# Editing an antibody Fv against a DUF370 protein

The surface covered by the starting Fv ran across a helical stretch, the edge of a strand and neighboring loops of a DUF370 domain-containing protein from Amygdalobacter. VH lay mostly over the loops and the beginning of the helical stretch, while VL covered the rest of that stretch and the strand.

Target sequence: MYIDIGGNIWIEHKKIVAVFDLDSITEAAKNKSGQFLHYAAENARLIPAEPESLPLSLVLTVRAAYLSPYNSRKLIERMRRS

Starting Fv: VH: QVQLQESGPGLVKPSQTLSLTCSFSGFSFNTKRMRIGWIRQPSGKGLEWLAHIWYDDDKNYNPSLKSRLTISKDTSKNQVSLKITSVTAADTAVYFCARSFLFDRDKTDWGQGTLVTVSS VL: DIQMTQSTSSLSASVGDRVTITCRASQDVGYFLSWYQQKPGKAVKLLIYYREYLKSGVPSRFSGSGSGTDYTLTISSLQQEDFATYFCLQYFDLPLTFGQGTKLEIK

All structures and binding changes here were computed from modelled interfaces, and none was measured. Numbering is sequential along each chain. Binder residues are marked VH or VL, and unmarked residues belong to the target. Each candidate was compared with the parent, the best design up to that point.

## VH Asp56Thr

With VH Asp56Thr, computed binding went down. The CDR-H2 aspartate had formed a salt bridge with Lys30, although it also sat near the like-charged Glu27. Threonine cannot supply that ion pair, but the candidate had no reliable pose to confirm this explanation.

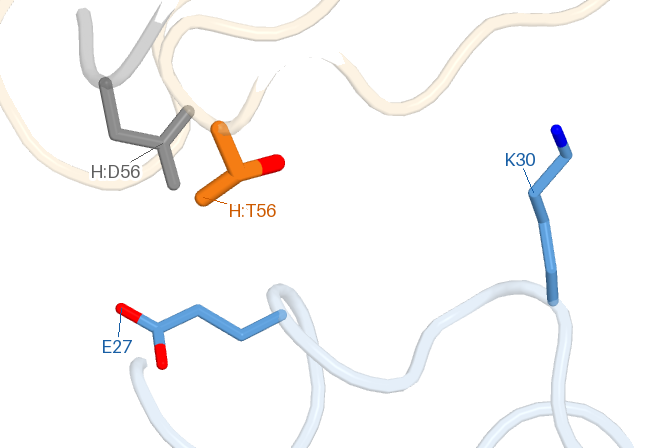
VH Asp56Thr beside Glu27 and Lys30, with the old side chain in gray, the new one in orange and target residues in blue. These views use one predicted model apiece and draw its polar contacts as dashes; the text follows the consensus of the predictions, so the two can differ.

## VL Tyr49Leu, Phe92Pro and Leu94Phe

VL Tyr49Leu, Phe92Pro and Leu94Phe were predicted to be severely damaging, and the pose became uncertain. VL Tyr49 had grazed Pro48 and Pro51, and VL Leu94 had rested on Asn31. VL Phe92 had covered Gly34, Gln35 and His38 and made a main-chain hydrogen bond with Gln35. Proline, lacking both an aromatic ring and a backbone NH, was a plausible culprit.

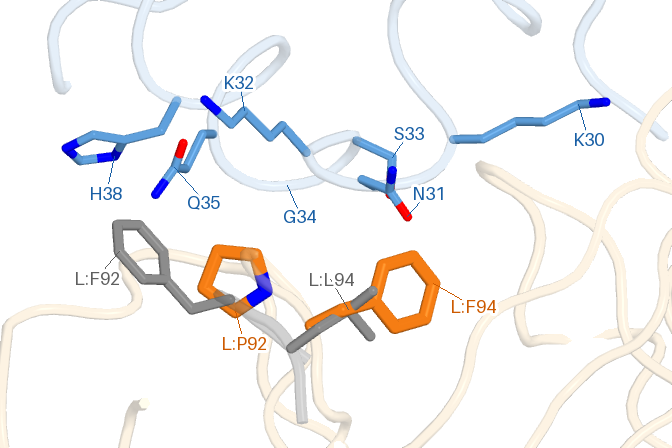
VL Phe92Pro and Leu94Phe near Asn31, Gly34, Gln35 and His38.

## VH Asp106Ser and Lys107Arg, VL Leu96Tyr

VH Asp106Ser and Lys107Arg with VL Leu96Tyr came out ahead in the prediction. The serine hydrogen-bonded to the Pro51 backbone, which the aspartate had only brushed. The arginine traded lysine's bond to the Glu52 backbone for packing against Leu54. The tyrosine's hydroxyl offered a new link, and it bonded to Ser33 where leucine had made no steady contact. All three entered the parent, with the credit undivided.

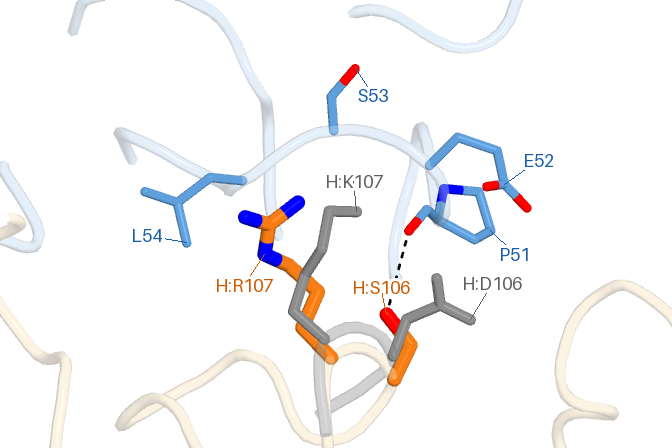
VH Lys107Arg and Asp106Ser along Pro51, Glu52, Ser53 and Leu54.

## VH Asn60Tyr and Ser106Gly, VL Phe32Lys

Computed binding fell sharply with VH Asn60Tyr, VH Ser106Gly and VL Phe32Lys, and no dependable pose emerged. The replaced VH residues had hydrogen-bonded to Asn31 and the Pro51 backbone. VL Phe32 had lain against Gly34, Leu37, His38 and Leu46, a largely nonpolar patch where burying a charge would probably be costly.

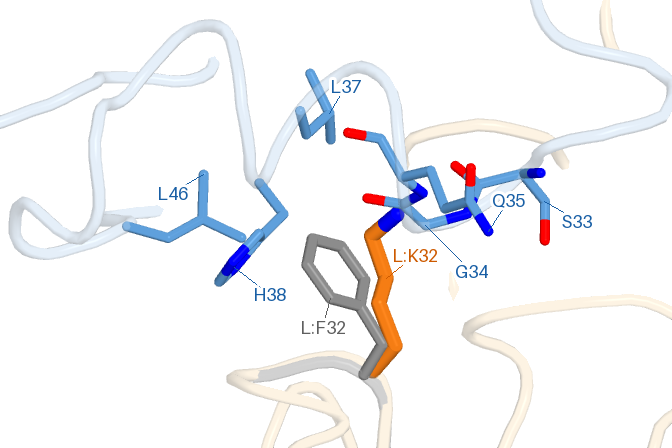
VL Phe32Lys, laid onto the parent's pose, near Gly34, Leu37, His38 and Leu46.

## VL Tyr49Leu and Asp93Asn

VL Tyr49Leu with Asp93Asn was computed to be strongly unfavorable, again without a trustworthy pose. VL Asp93 had hydrogen-bonded to Gln35, and an amide might be a weaker acceptor there. However, both candidates carrying the framework leucine had now fared badly, so VL Tyr49 may have mattered more than its light contacts suggested.

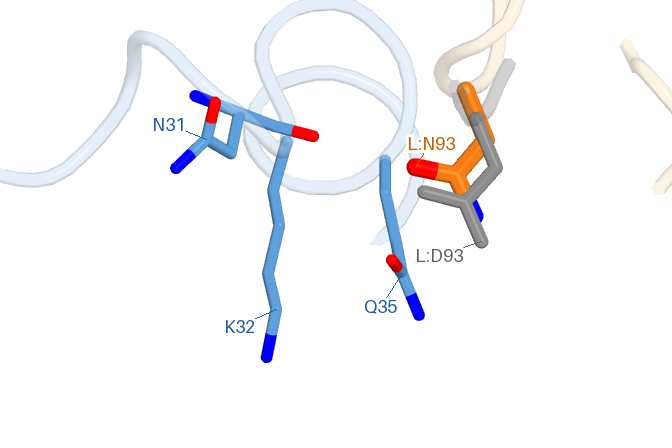
VL Asp93Asn near Asn31, Lys32 and Gln35.

## VH Leu102Ile and Asp104Asn

VH Leu102Ile and Asp104Asn were predicted to be tolerated, without gain. Isoleucine kept Ala29 and Ser33 but lost Thr26. Asparagine kept Pro55 and exchanged Leu54 packing for a hydrogen bond to the Ser53 backbone. These small CDR-H3 trades apparently cancelled, and the parent stayed.

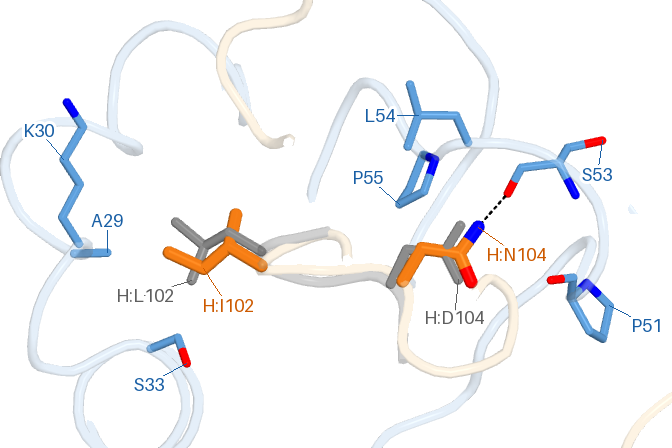
VH Leu102Ile and Asp104Asn near Ala29, Ser33, Ser53, Leu54 and Pro55.

## VH Phe103His

VH Phe103His raised computed binding. Phenylalanine had sat among Leu22, Ile25, Ala29 and Leu37. Histidine kept both leucines and added hydrogen bonds to Thr26 and Ser33, suggesting that this hydrophobic pocket had a polar rim that a nitrogen-bearing ring could satisfy. Elsewhere, VH Lys32 gained a salt bridge with Glu27, and VH Asp56 and Asp58 no longer crowded that glutamate. This became the parent.

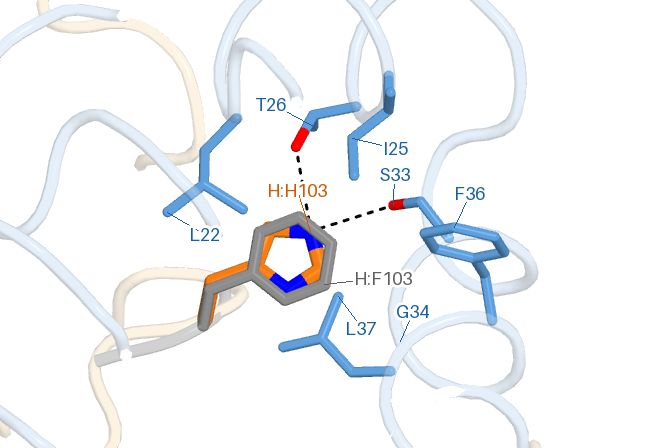
VH Phe103His among Leu22, Ile25, Thr26, Ser33 and Leu37.

## VH Asp56Asn, Asn60Asp and Asp104Gly

Together, VH Asp56Asn, Asn60Asp and Asp104Gly left computed binding about level. VH Asn56 gave up the Lys30 salt bridge and glycine shed most of the packing on Leu54 and Pro55. New contacts may have compensated: VH Asp60 bonded to Asn31, and VL Lys55 paired with Glu52. The edits were not kept.

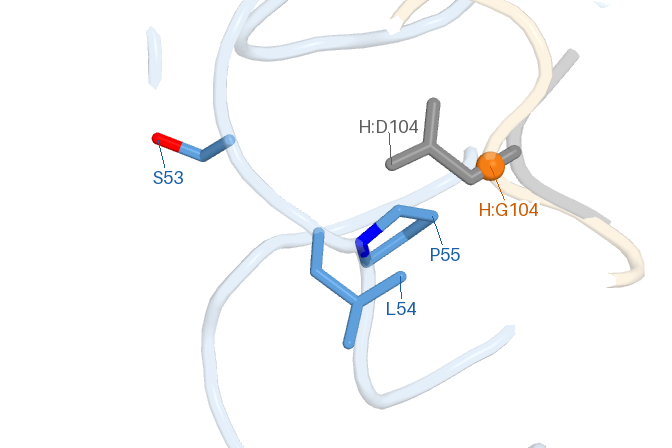
VH Asp104Gly beside Ser53, Leu54 and Pro55.

## VH Trp54Tyr and Asn60Asp, VL Leu94Asn

VH Trp54Tyr and Asn60Asp with VL Leu94Asn came out far behind in the prediction. The smaller ring held Lys30 but lost Thr26. VH Asp60 only skimmed Asn31, as did VL Asn94, where leucine had packed against it. VH His103 also lost its Thr26 bond, so the loosening seemed spread across the site.

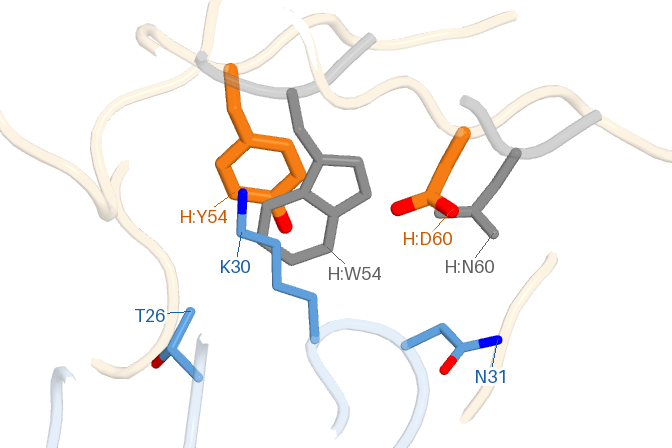
VH Trp54Tyr and Asn60Asp near Thr26, Lys30 and Asn31.

## VL Glu52Asn and Leu94Asn

VL Glu52Asn and Leu94Asn were expected to hurt badly, and the complex could not be placed with confidence. In the parent, the CDR-L2 glutamate had formed a salt bridge with Arg45 on the strand, which a neutral amide cannot reproduce, and the leucine had contacted Asn31.

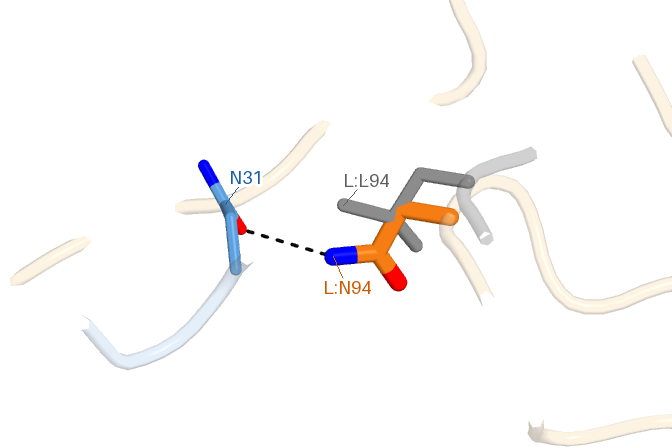
VL Leu94Asn beside Asn31.

## VH Thr31Arg and Ser100Asp

VH Thr31Arg with Ser100Asp was predicted to be advantageous. The CDR-H1 threonine had hardly reached Leu54, whereas the long, cationic arginine formed a salt bridge with Asp23. VH position 100 made no steady contact before or after. The ion pair was the visible explanation, though an indirect contribution from the aspartate remained possible. Both were carried forward.

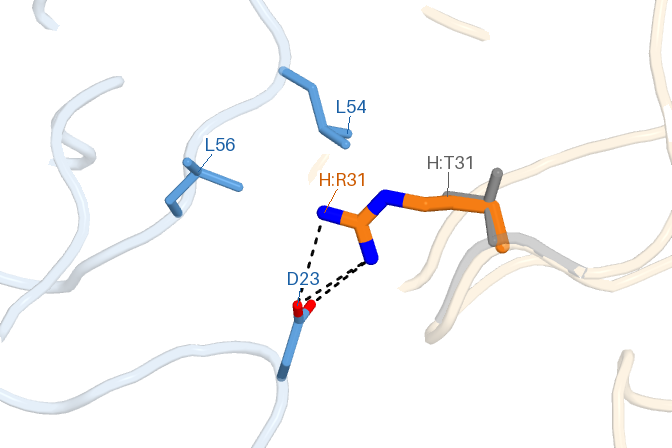
VH Thr31Arg near Asp23, Leu54 and Leu56.

## VH Trp54Tyr, Asn60Asp and Asp104Gly

Computed binding dropped with VH Trp54Tyr, Asn60Asp and Asp104Gly. The tyrosine left Thr26 and Lys30 for the target's Lys32, and VH Asp60 swapped the Asn31 hydrogen bond for a salt bridge with that same lysine. Glycine again thinned the contact with Leu54 and Pro55, and VH Arg31 lost Asp23. The new ion pair apparently did not cover these losses.

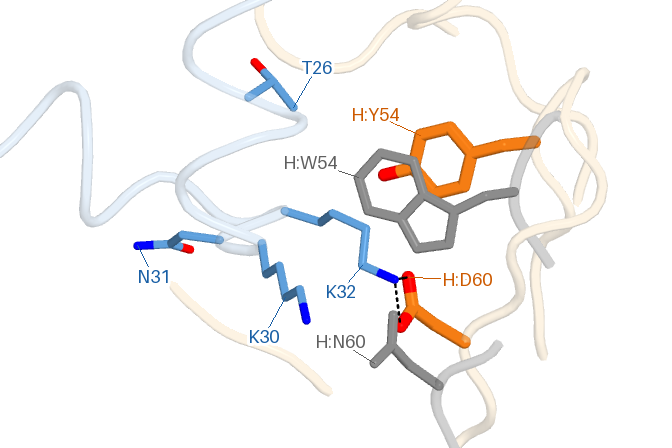
VH Trp54Tyr and Asn60Asp near Thr26, Lys30, Asn31 and Lys32.

## VH Trp54Tyr and Arg105Tyr

VH Trp54Tyr and Arg105Tyr were computed to be unfavorable. VH Tyr54 retained Lys30 but not Thr26, and VH Tyr105 merely grazed Ser33, replacing an arginine with no steady contact. The VH Arg31 bridge to Asp23 disappeared and VH Asp58 came close to Glu27, either of which could have contributed.

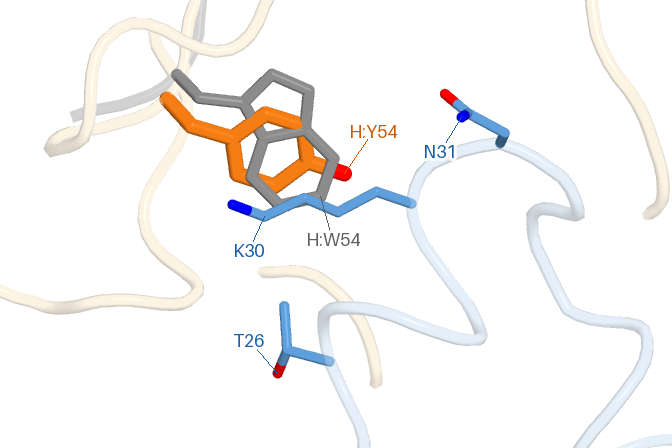
VH Trp54Tyr near Thr26, Lys30 and Asn31.

## VL Arg51Glu

VL Arg51Glu came out behind in the prediction. Neither side chain steadily touched the target, so direct contacts did not explain it. The charge reversal may have acted indirectly, since VL Tyr31 lost its hydrogen bond to the Leu46 backbone.

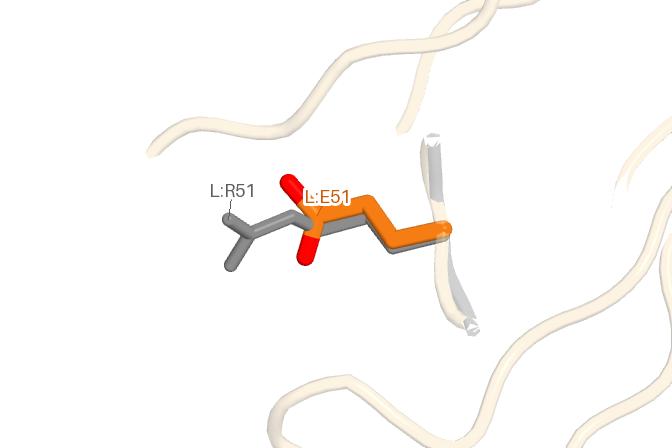
VL Arg51Glu, with no target residue close enough to be drawn.

## VL Glu52Asn and Leu94Asn on the later parent

Repeated on the updated parent, VL Glu52Asn and Leu94Asn again lowered computed binding steeply. This time there was a pose to inspect: the Arg45 salt bridge was gone, contact with Asn31 was faint, and VH His103 had lost its bond to Thr26.

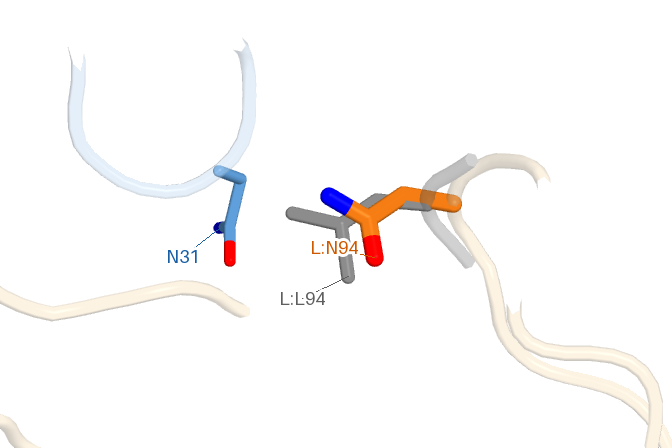
VL Leu94Asn next to Asn31.

## VH Trp54Tyr, VL Phe32Leu and Leu94Asn

With VH Trp54Tyr, VL Phe32Leu and VL Leu94Asn, computed binding went up. VL Leu32 kept Leu37 and His38 and added Gly34, which the phenylalanine no longer reached in this parent. As before, VH Tyr54 lost Thr26 and VL Asn94 scarcely met Asn31. VH Lys32 took over the Asp23 salt bridge from VH Arg31.

The other two edits had appeared only in losing candidates, so a better fit of leucine against the helix was the likeliest explanation, although it was not tested alone. All three joined the parent.

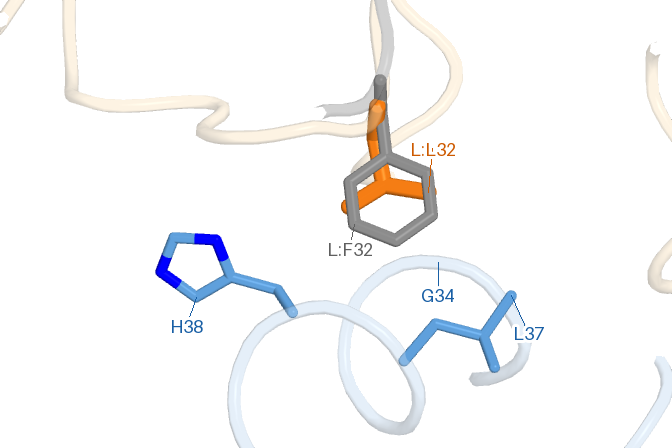
VL Phe32Leu against Gly34, Leu37 and His38.

## VH Asp56Asn and Asn60Asp, VL Glu52Asn

VH Asp56Asn and Asn60Asp with VL Glu52Asn were predicted to be highly damaging. VH Asn56 lost the Lys30 salt bridge, position 60 remained marginal, and VH Lys32 let go of Asp23 and Ile25. Both VH edits had been tolerated earlier, which cast suspicion on VL Glu52Asn. Yet that glutamate had no steady contact in this parent, so a lost Arg45 bridge could not be the explanation here.

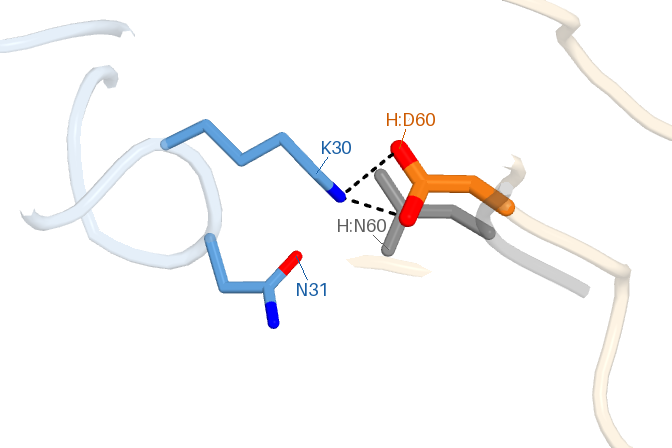
VH Asn60Asp near Lys30 and Asn31.

## What the target favored

The best design came out far ahead of the start in the prediction, with a confidently modelled interface. It carried VH Thr31Arg, Trp54Tyr, Ser100Asp, Phe103His, Asp106Ser and Lys107Arg, and VL Phe32Leu, Leu94Asn and Leu96Tyr.

Final Fv: VH: QVQLQESGPGLVKPSQTLSLTCSFSGFSFNRKRMRIGWIRQPSGKGLEWLAHIYYDDDKNYNPSLKSRLTISKDTSKNQVSLKITSVTAADTAVYFCARDFLHDRSRTDWGQGTLVTVSS VL: DIQMTQSTSSLSASVGDRVTITCRASQDVGYLLSWYQQKPGKAVKLLIYYREYLKSGVPSRFSGSGSGTDYTLTISSLQQEDFATYFCLQYFDNPYTFGQGTKLEIK

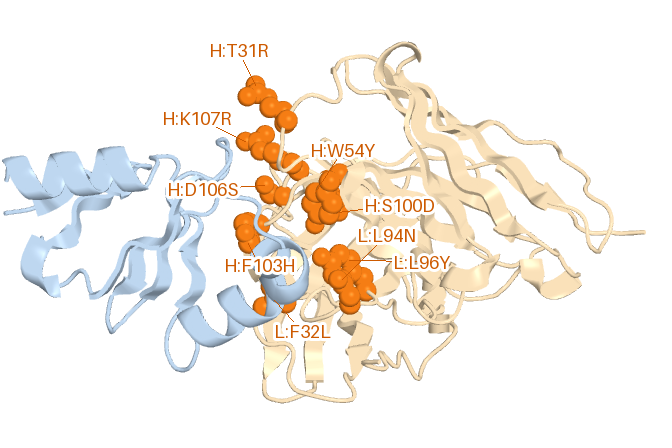
The final complex, with the target in pale blue, the binder in pale orange and side chains differing from the start as orange spheres.

The predictions favored complementary charges on the VH side: VH Lys32 and Arg33 against Asp23, and VH Asp56 and Asp58 against Lys30. The pocket by Leu22 and Ser33 preferred a ring that could both pack and hydrogen-bond, VH His103, the only gain traced to a single edit. VH Phe101, Asp104 and Arg107 covered the Leu54 loop.

On the VL side, the modelled interface favored a nonpolar residue at position 32 against Leu37 and His38, VL Phe92 and Asp93 at Gln35, and tyrosines at VL 31, 49, 50 and 53 around Leu46 and Pro48.

The predictions argued against threonine at VH 56 and glutamate at VL 51. Lysine at VL 32, proline at VL 92, leucine at VL 49 and asparagine at VL 52 or 93 also looked best avoided, though each was seen only alongside other edits.